Side-chain changes in a minibinder against an immunity protein 40 domain

The target was an immunity protein 40 domain-containing protein from the Parcubacteria group.

Target sequence: MTTNEIIKSNIPEEVQKRGRSLAKDVGVLEIAWRRSDVEEILQEIKGKSIVVLGGDVYYEDQNKIVPTMENWYYDFGNKKRMVILADIEESIKKTLGYIQKYPVPDFGTTWFVLVLELVDEGTRLGSEPVIT

Starting binder sequence: MSEEFRRKVLKARDILEGGVQGRVIFFIIKLISENKDIKIRMFLKKIIFKIVEIPGDNDKDKMIEIVNEVKEEMEKAGKRDDEIINAVKEAIKQ

Backbone model:
Amino acid sequence: MTTNEIIKSNIPEEVQKRGRSLAKDVGVLEIAWRRSDVEEILQEIKGKSIVVLGGDVYYEDQNKIVPTMENWYYDFGNKKRMVILADIEESIKKTLGYIQKYPVPDFGTTWFVLVLELVDEGTRLGSEPVIT
Amino acid sequence: MSEEFRRKVLKARDILEGGVQGRVIFFIIKLISENKDIKIRMFLKKIIFKIVEIPGDNDKDKMIEIVNEVKEEMEKAGKRDDEIINAVKEAIKQ
């Protein structure tokens, strides 16, 4: 299940409408959110089996949105394992902490992309690093 | 916002408007959007900003080298996306 499908099924339409699709800007099917909208999304997914794997920071200036080097993630460790309720809760707390501490730029606009996963009996996360 | 962060982001903005480096970055962003594995997304973002530091905007040989590096690292992680890799190589040839 994609992040967009999770959002569509779990978040009120009025919040969804405030998302910025990146399809026009960079040709991809991800949605960027303002800080306050991320806060609302996190509140809406509480108590649902949805984990925040991490996210990316984008920067907009003069109607051009571009990736930044900045992101965050929840660390499941170096071995594939089952996702538990504590992971879900801690991933939400980490995300909230990250976006609340993220600096307000002097100019331009900060956007956050969330990476969500639906947690069921078969959901296992964690792996060794991709590169050495 | 640090000066180094601002410099890199504004340079990425300019590079994305055209050139071979911009086309490669565009397709790397597409790879990022198709992966939920955060470690893969982090690796790919590092590659974007490695490209940003490469002089010029038409270094086809260096871009092929980078695409091959991306392909190899994705395969080590058990990911194959020949369609995207081939699309990037076609974009470089233009």
């Amino acid at each position: 299940m994609t992040t967009n499908e999770i959002i569509k099924s779990n978040i009120p339409e009025e919040v969804q409408k405030r998302g910025r699709s990146l399809a026009k800007d960079v040709g991809v099917l991800e949605i960027a959110w303002r800080r306050s909208d991320v806060e609302e999304i996190l509140q809406e997914i509480k108590g649902k089996s949805i984990v925040v794997l991490g996210g990316d920071v984008y920067y907009e200036d003069q109607n051009k949105i571009v990736p930044t080097m900045e992101n965050w993630y929840y660390d499941f460790g170096n071995k594939k394992r089952m996702v538990i309720l504590a992971d879900i809760e801690e991933s939400i707390k980490k995300t909230l902490g990250y976006i609340q501490k993220y600096p307000v730029p002097d100019f331009g606009t900060t956007w956050f992309v969330l990476v969500l996963e639906l947690v069921d009996e078969g959901t296992r996360l964690g792996s060794e690093p991709v590169i050495t | 916002m640090s000066e180094e962060f601002r410099r890199k982001v504004l340079k990425a903005r300019d590079i994305l408007e055209g050139g071979v480096q911009g086309r490669v970055i565009f397709f790397i962003i597409k790879l990022i959007s198709e992966n939920k594995d955060i470690k893969i997304r982090m690796f790919l973002k590092k590659i974007i900003f490695k490209i940003v530091e490469i002089p010029g905007d038409n270094d086809k040989d260096k871009m092929i080298e980078i695409v091959n590096e991306v392909k190899e690292e994705m395969e080590k992680a058990g990911k194959r996306d020949d369609e995207i890799i081939n699309a990037v190589k076609e974009a470089i040839k233009q």

Every structure described here, and every gain, loss or tie, was estimated by computation rather than measured.

1. The F43Y mutant, altered in helix 3, was superior by the score to the starting design and became the running best. The change added a hydroxyl to an aromatic ring, but neither Phe43 nor Tyr43 held a steady contact with the target, and neighbouring binder Met42 stopped resting against target Tyr73. The contacts did not explain the gain.

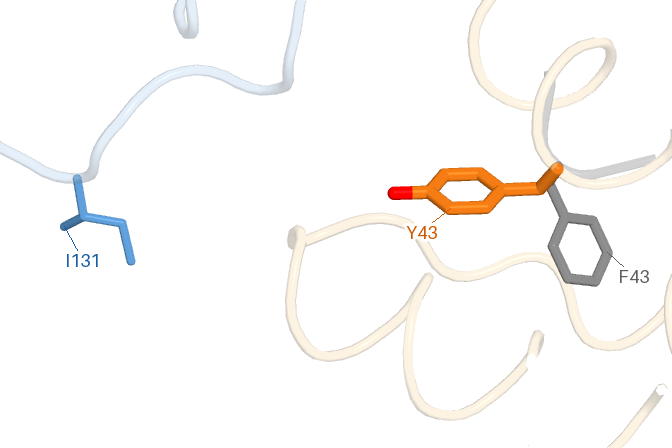
F43Y is shown near target Ile131, with the old side chain in gray, the new one in orange and the target in blue. In every panel, a dashed line is a polar contact in that particular model; the text counts only contacts that most of the models share.

2. K36Y, in the loop before helix 3, proved far inferior by the score and was discarded. Binder Lys36 had formed a salt bridge with target Glu117, hydrogen-bonded to the backbone of target Met1 and Leu116, and lain against Leu53 and Val115. Tyrosine instead reached the target's Thr3 backbone and Ile131, while helix 1 lost contacts with target Tyr59 and Met69. A neutral ring apparently could not replace a flexible chain with a charged tip.

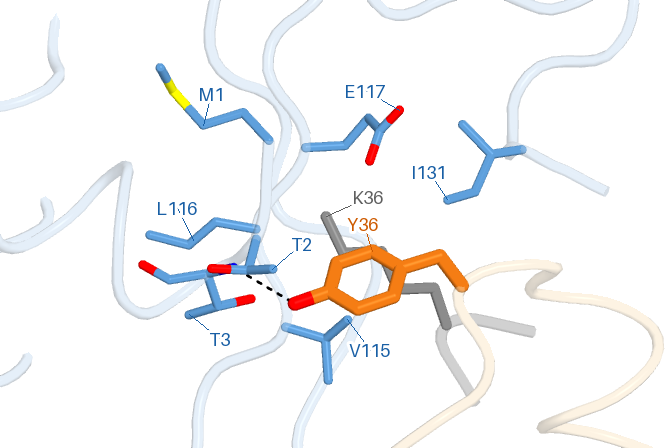
K36Y is shown with target Met1, Thr3, Val115, Leu116, Glu117 and Ile131.

3. The helix 3 change R41Q gave a mutant far inferior by the score to the running best. Binder Arg41 had paired with target Glu30 and Asp56 and touched Val115. Glutamine is shorter and uncharged, so the loss of those salt bridges was the likely cause, although the mutant could not be placed reliably on the target. Arg41 was kept.

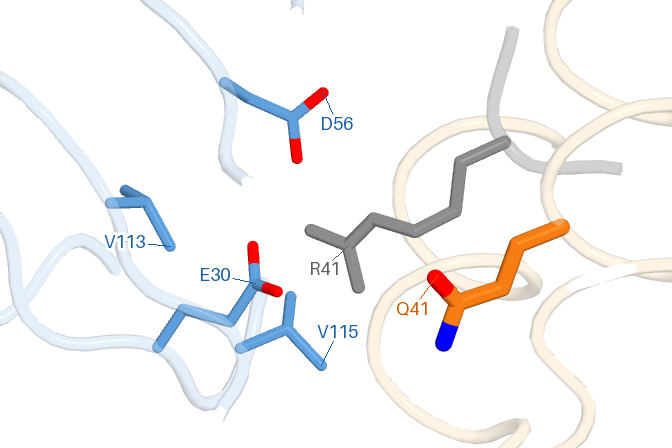
R41Q is shown with target Glu30, Asp56, Val113 and Val115.

4. By the score, R6M/K45Y was far inferior, and neither change was retained. In helix 3, binder Lys45 had made a salt bridge with target Asp56 and hydrogen bonds to the backbone of Thr68 and Glu70; tyrosine merely lay against target Asp56, Pro67 and Met69. In helix 1, residue 6 moved from target Phe107 to Tyr59, and nearby binder residues lost contacts. Removing the lysine's polar bonds plausibly mattered, but the two changes were not separated.

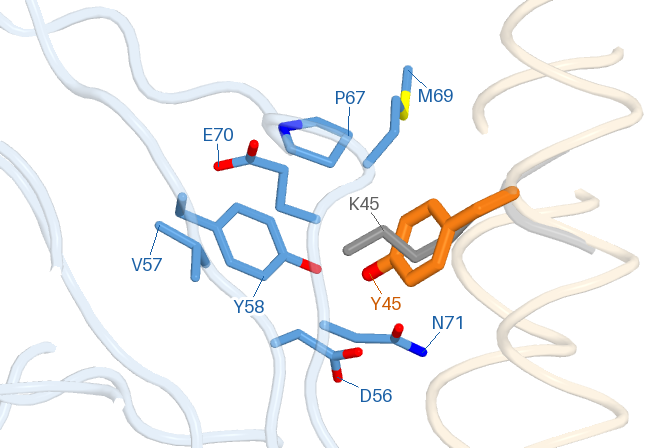
K45Y is shown with target Asp56, Pro67, Met69, Glu70 and their neighbours.

5. I32Y/K45L was inferior by the score by a wide margin, leaving the running best in place. Binder Ile32, in helix 2, had only grazed target Asp56, whereas Lys45 had paired with its charge. No dependable model of the mutant complex emerged. Leucine, like tyrosine, lacks a positive charge, which suggested a need for one at position 45, though a second change accompanied each replacement.

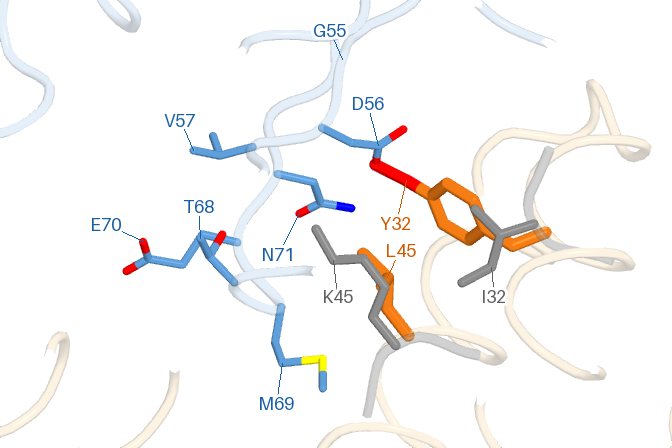
K45L and I32Y are shown with target Asp56, Thr68, Met69, Glu70 and nearby residues.

6. The helix 1 pair R6K/L16S came out far inferior by the score and was dropped. Binder residue 6 traded its contact with target Phe107 for a salt bridge to Asp106. Binder Leu16 had covered target Val66, which the small, polar serine did not, and binder Glu17 lost its salt bridge to target Lys64. Binder Phe5 and Lys8 also left target Met69. Losing a hydrophobic support may have loosened the helix against the target, but this mutant alone could not assign the blame.

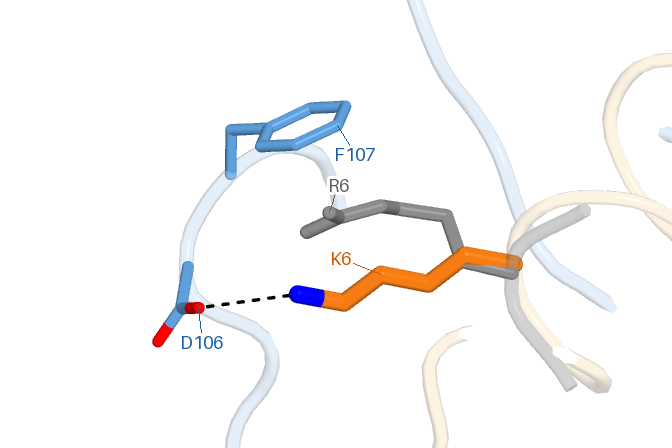
R6K is shown with target Asp106 and Phe107.

7. F5A/R6H was about level by the score with the running best and was not adopted. Binder Phe5 had lain across target Thr68, Met69 and Glu70, and alanine kept none of these contacts. Binder His6 touched both Tyr59 and Phe107 of the target, and binder Met1 gained target Thr68. Either the phenyl ring contributed little or the new contacts made up for it.

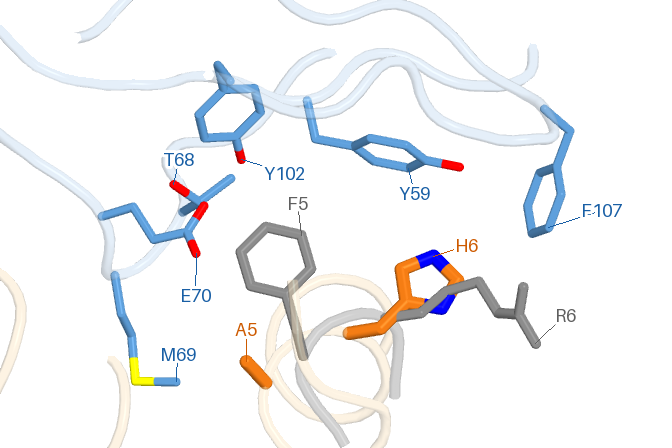
F5A and R6H are shown with target Tyr59, Thr68, Met69, Glu70 and Phe107.

8. Combining I32N and I38Y made the design far inferior by the score, so both isoleucines stayed. Binder Ile38, in helix 3, had sat on a largely nonpolar patch of target Leu53, Gly54, Tyr73 and Val115. Tyrosine kept this patch and added hydrogen bonds to target Asp56 and the Gly55 backbone, while Asn32 still only brushed Asp56. However, binder Arg41 lost target Val115, and binder Lys8 lost target Met69. The added polar groups may have disturbed the surroundings of Asp56, but the contacts gave no clear cause.

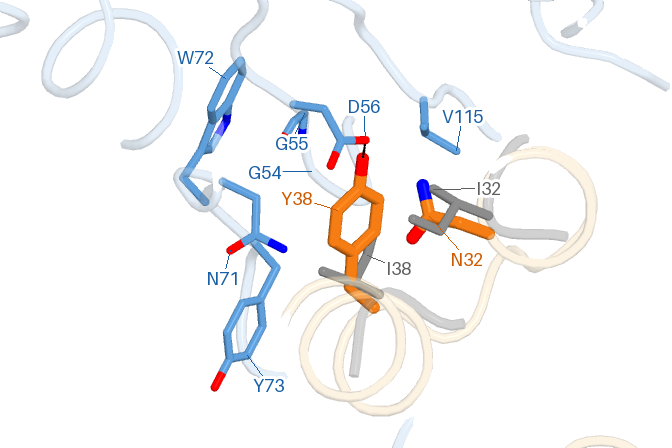
I38Y and I32N are shown with target Gly54, Gly55, Asp56, Asn71, Tyr73 and Val115.

9. I38F alone was roughly equivalent by the score, and the running best stood. Phenylalanine covered the same patch and extended to target Gly55 and Asn71, but binder Lys36 lost its backbone hydrogen bonds and its contact with target Val115. An aromatic ring was therefore tolerated, with the wider coverage perhaps offset by the cost to the adjacent loop.

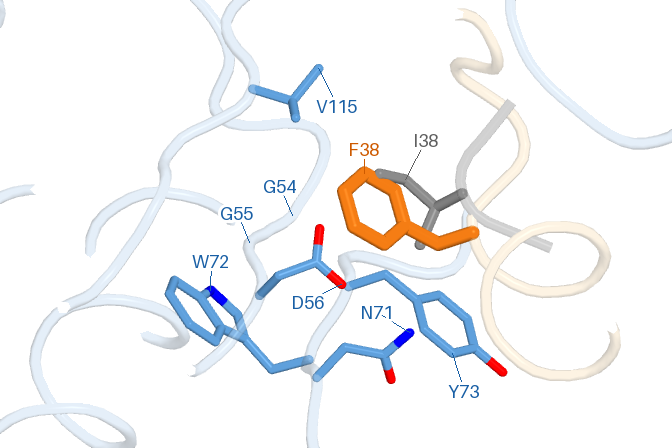
I38F is shown with target Gly54, Gly55, Asn71, Tyr73 and Val115.

10. With M42A, in helix 3, the score was essentially unchanged, and methionine was kept. Both side chains made only glancing contact with target Asn71, so shortening this one probably removed little from the interface.

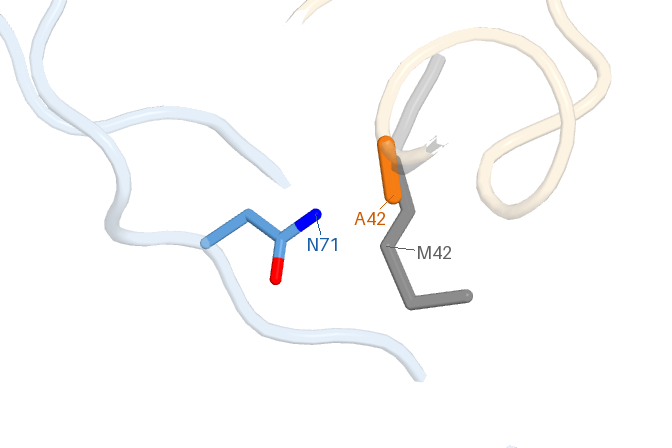
M42A is shown with target Asn71.

11. R13H, in helix 1, was inferior by the score and was set aside. Histidine preserved the arginine's contacts with target Lys64 and Val66 but lost its salt bridge to Asp61, and binder Phe5 slipped from target Met69 and Glu70. Being shorter and mostly neutral, histidine was presumably a poorer partner for the aspartate.

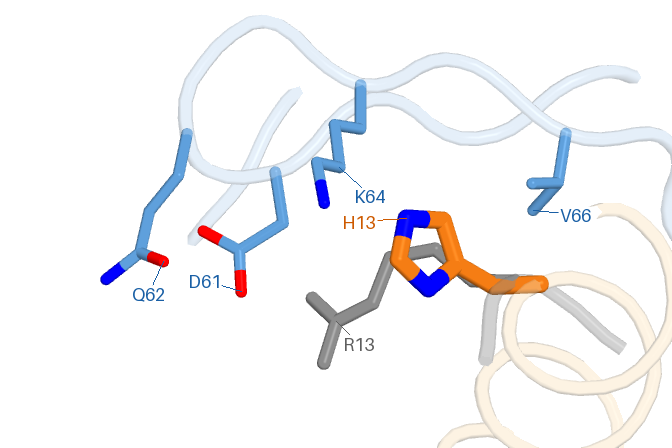
R13H is shown with target Asp61, Gln62, Lys64 and Val66.

12. The I85F mutant was comparable by the score to the running best and did not replace it. Position 85 lay in helix 5, where neither hydrophobic side chain engaged the target, consistent with the neutral result.

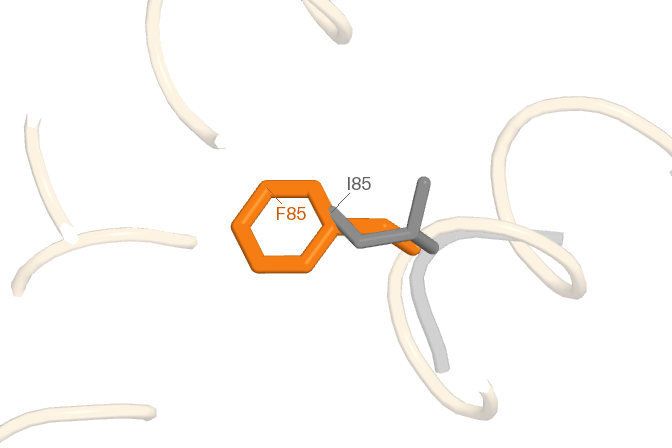
I85F is shown, with no target residue near enough to draw.

13. M42Q was neither superior nor inferior by the score and was not carried forward. The glutamine amide formed a hydrogen bond with target Asn71, which methionine had scarcely reached. Such a bond may gain little when it replaces bonds to water, and together with the alanine result it suggested a permissive position.

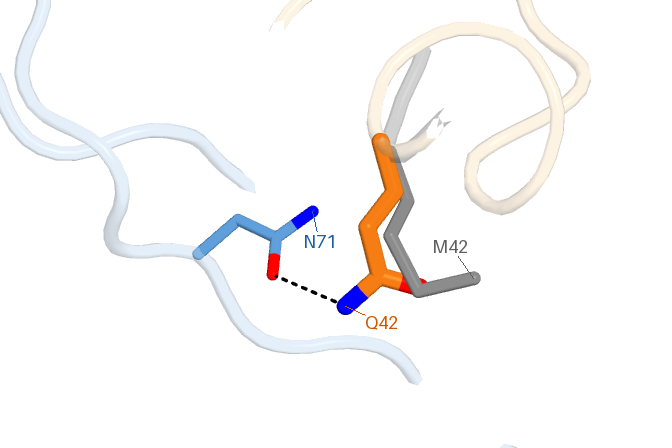
M42Q is shown with target Asn71.

14. K8I/R13Q, both in helix 1, was far inferior by the score and was rejected. Binder Lys8 had leaned on target Met69, a contact that isoleucine lacked. Gln13 stayed against target Lys64 and Val66 and bonded to the Lys64 backbone, but made no salt bridge with Asp61. Both replacements of Arg13 thus pointed to the value of its charge, although K8I may have added to this loss.

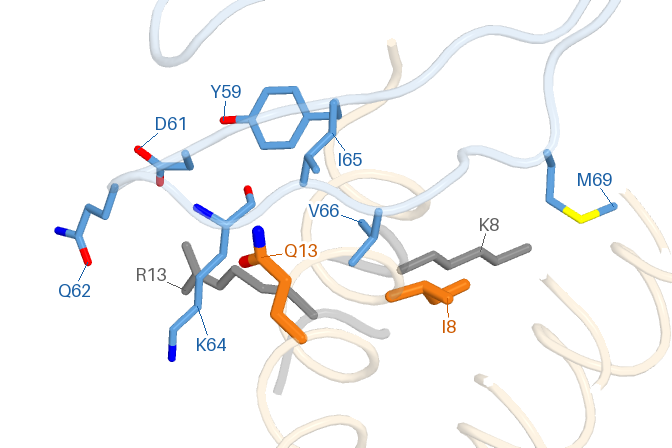
R13Q and K8I are shown with target Asp61, Lys64, Val66, Met69 and their neighbours.

15. F5E, in helix 1, was superior by the score and joined F43Y in the running best. Of the ring's partners, target Thr68, Met69 and Glu70, glutamate still rested on Met69, but it brought a negative charge close to Glu70. Elsewhere, binder Met1 gained target Thr68 and binder Arg6 formed a salt bridge with target Asp106, while binder Glu3 approached that same acid and binder Phe49 lost target Pro67. A small repositioning of the helix may have helped, but these mixed contacts did not clearly account for the gain.

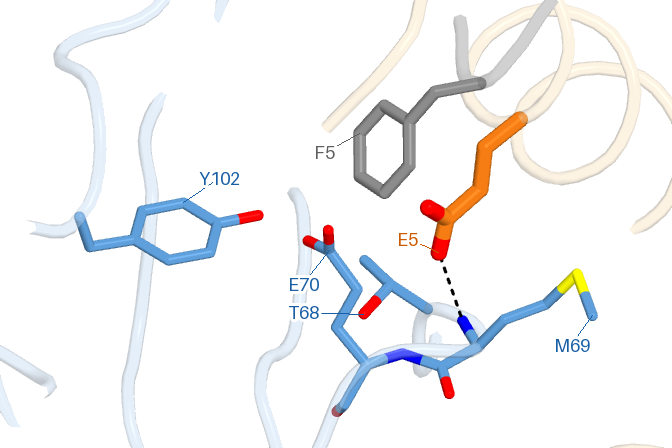
F5E is shown with target Thr68, Met69, Glu70 and Tyr102.

16. By the score, A12L/I38M was superior, and both changes entered the running best. In helix 1, Ala12 had made no lasting contact, whereas leucine reached target Val66 and Pro67. Met38 retained the isoleucine's patch, added target Gly55 and hydrogen-bonded through its own backbone to target Asn71. Binder Arg6 lost its bridge to target Asp106, and binder Leu10 left target Tyr59. Fuller hydrophobic coverage was a reasonable explanation, though neither change could be credited alone.

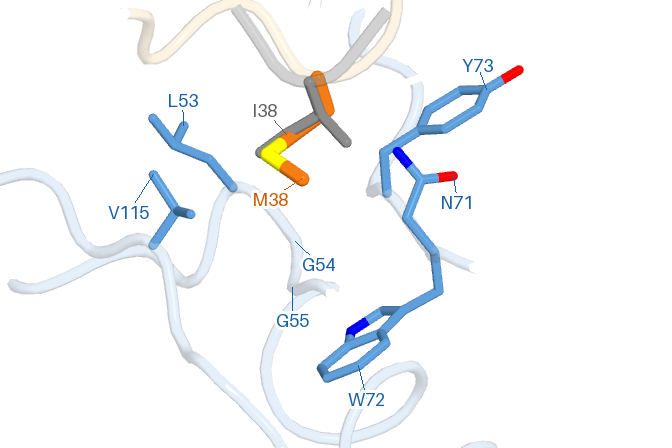
I38M is shown with target Leu53, Gly54, Gly55, Asn71, Tyr73 and Val115.

17. R6K by itself was about equal by the score to the running best, so Arg6 remained. Lysine preserved both the positive charge and the contact with target Phe107. This implicated L16S in the earlier R6K/L16S loss, with the reservation that the surrounding sequence had since changed.

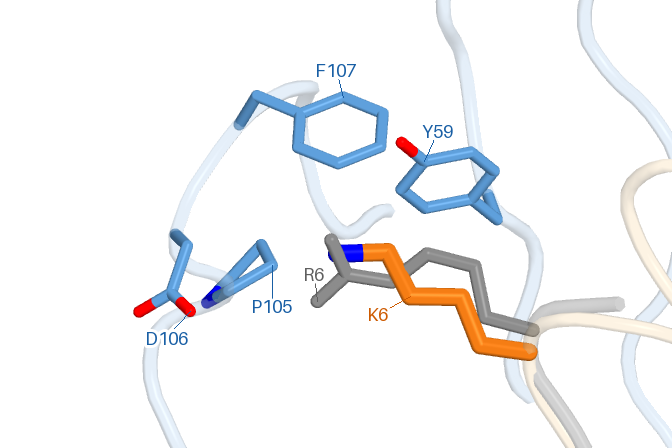
R6K is shown with target Tyr59, Pro105, Asp106 and Phe107.

18. Q21R/V88I left the score much as it was and was not kept. Neither position 21 in helix 2 nor position 88 in helix 5 held a steady target contact before or after, so the added charge and bulk apparently had no bearing on the interface.

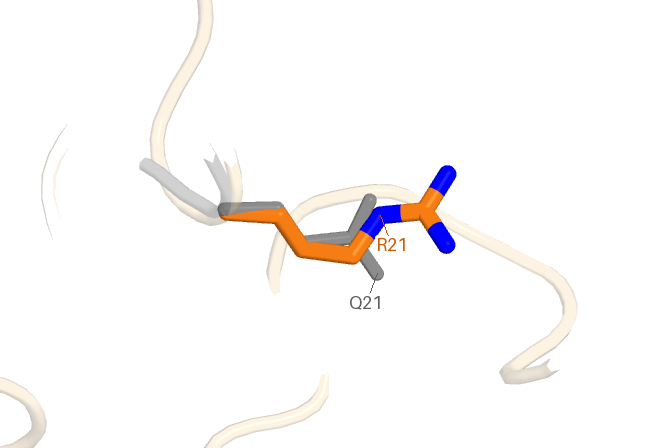
Q21R is shown, with no target residue near enough to draw.

The best design overall was mutant 16, which carried F5E/A12L/I38M/F43Y. It was far superior by the score to the starting design, and its interface was predicted with confidence.

Final binder sequence: MSEEERRKVLKLRDILEGGVQGRVIFFIIKLISENKDMKIRMYLKKIIFKIVEIPGDNDKDKMIEIVNEVKEEMEKAGKRDDEIINAVKEAIKQ

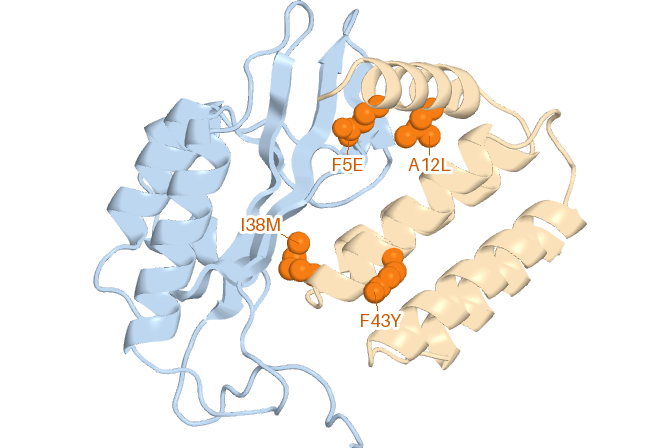
The final complex is shown with the target in pale blue, the binder in pale orange and the side chains changed by F5E/A12L/I38M/F43Y as orange spheres.

Against this target, the predictions favored long, positively charged binder side chains facing the target's acids: Lys36 at Glu117, Arg41 at Glu30 and Asp56, and Arg13 at Asp61. Lys45 at Asp56 appeared to belong with them, although it was changed only in double mutants. The predictions also favored hydrophobic cover, with binder Leu12 and Leu16 over the target's Val66 and Pro67 stretch, and a nonpolar residue at position 38 on target Leu53, Gly54, Tyr73 and Val115. Methionine fared best there, in the company of Leu12. Binder Glu5 and Tyr43 were preferred for reasons the contacts left unclear, while positions 6, 21, 42, 85 and 88 accepted certain changes without benefit.

The changes to avoid, by these predictions, were neutral replacements at binder positions 13, 36, 41 and 45, the I32N/I38Y combination, and probably a small polar residue at position 16. An added hydrogen bond or salt bridge did not by itself ensure stronger predicted binding.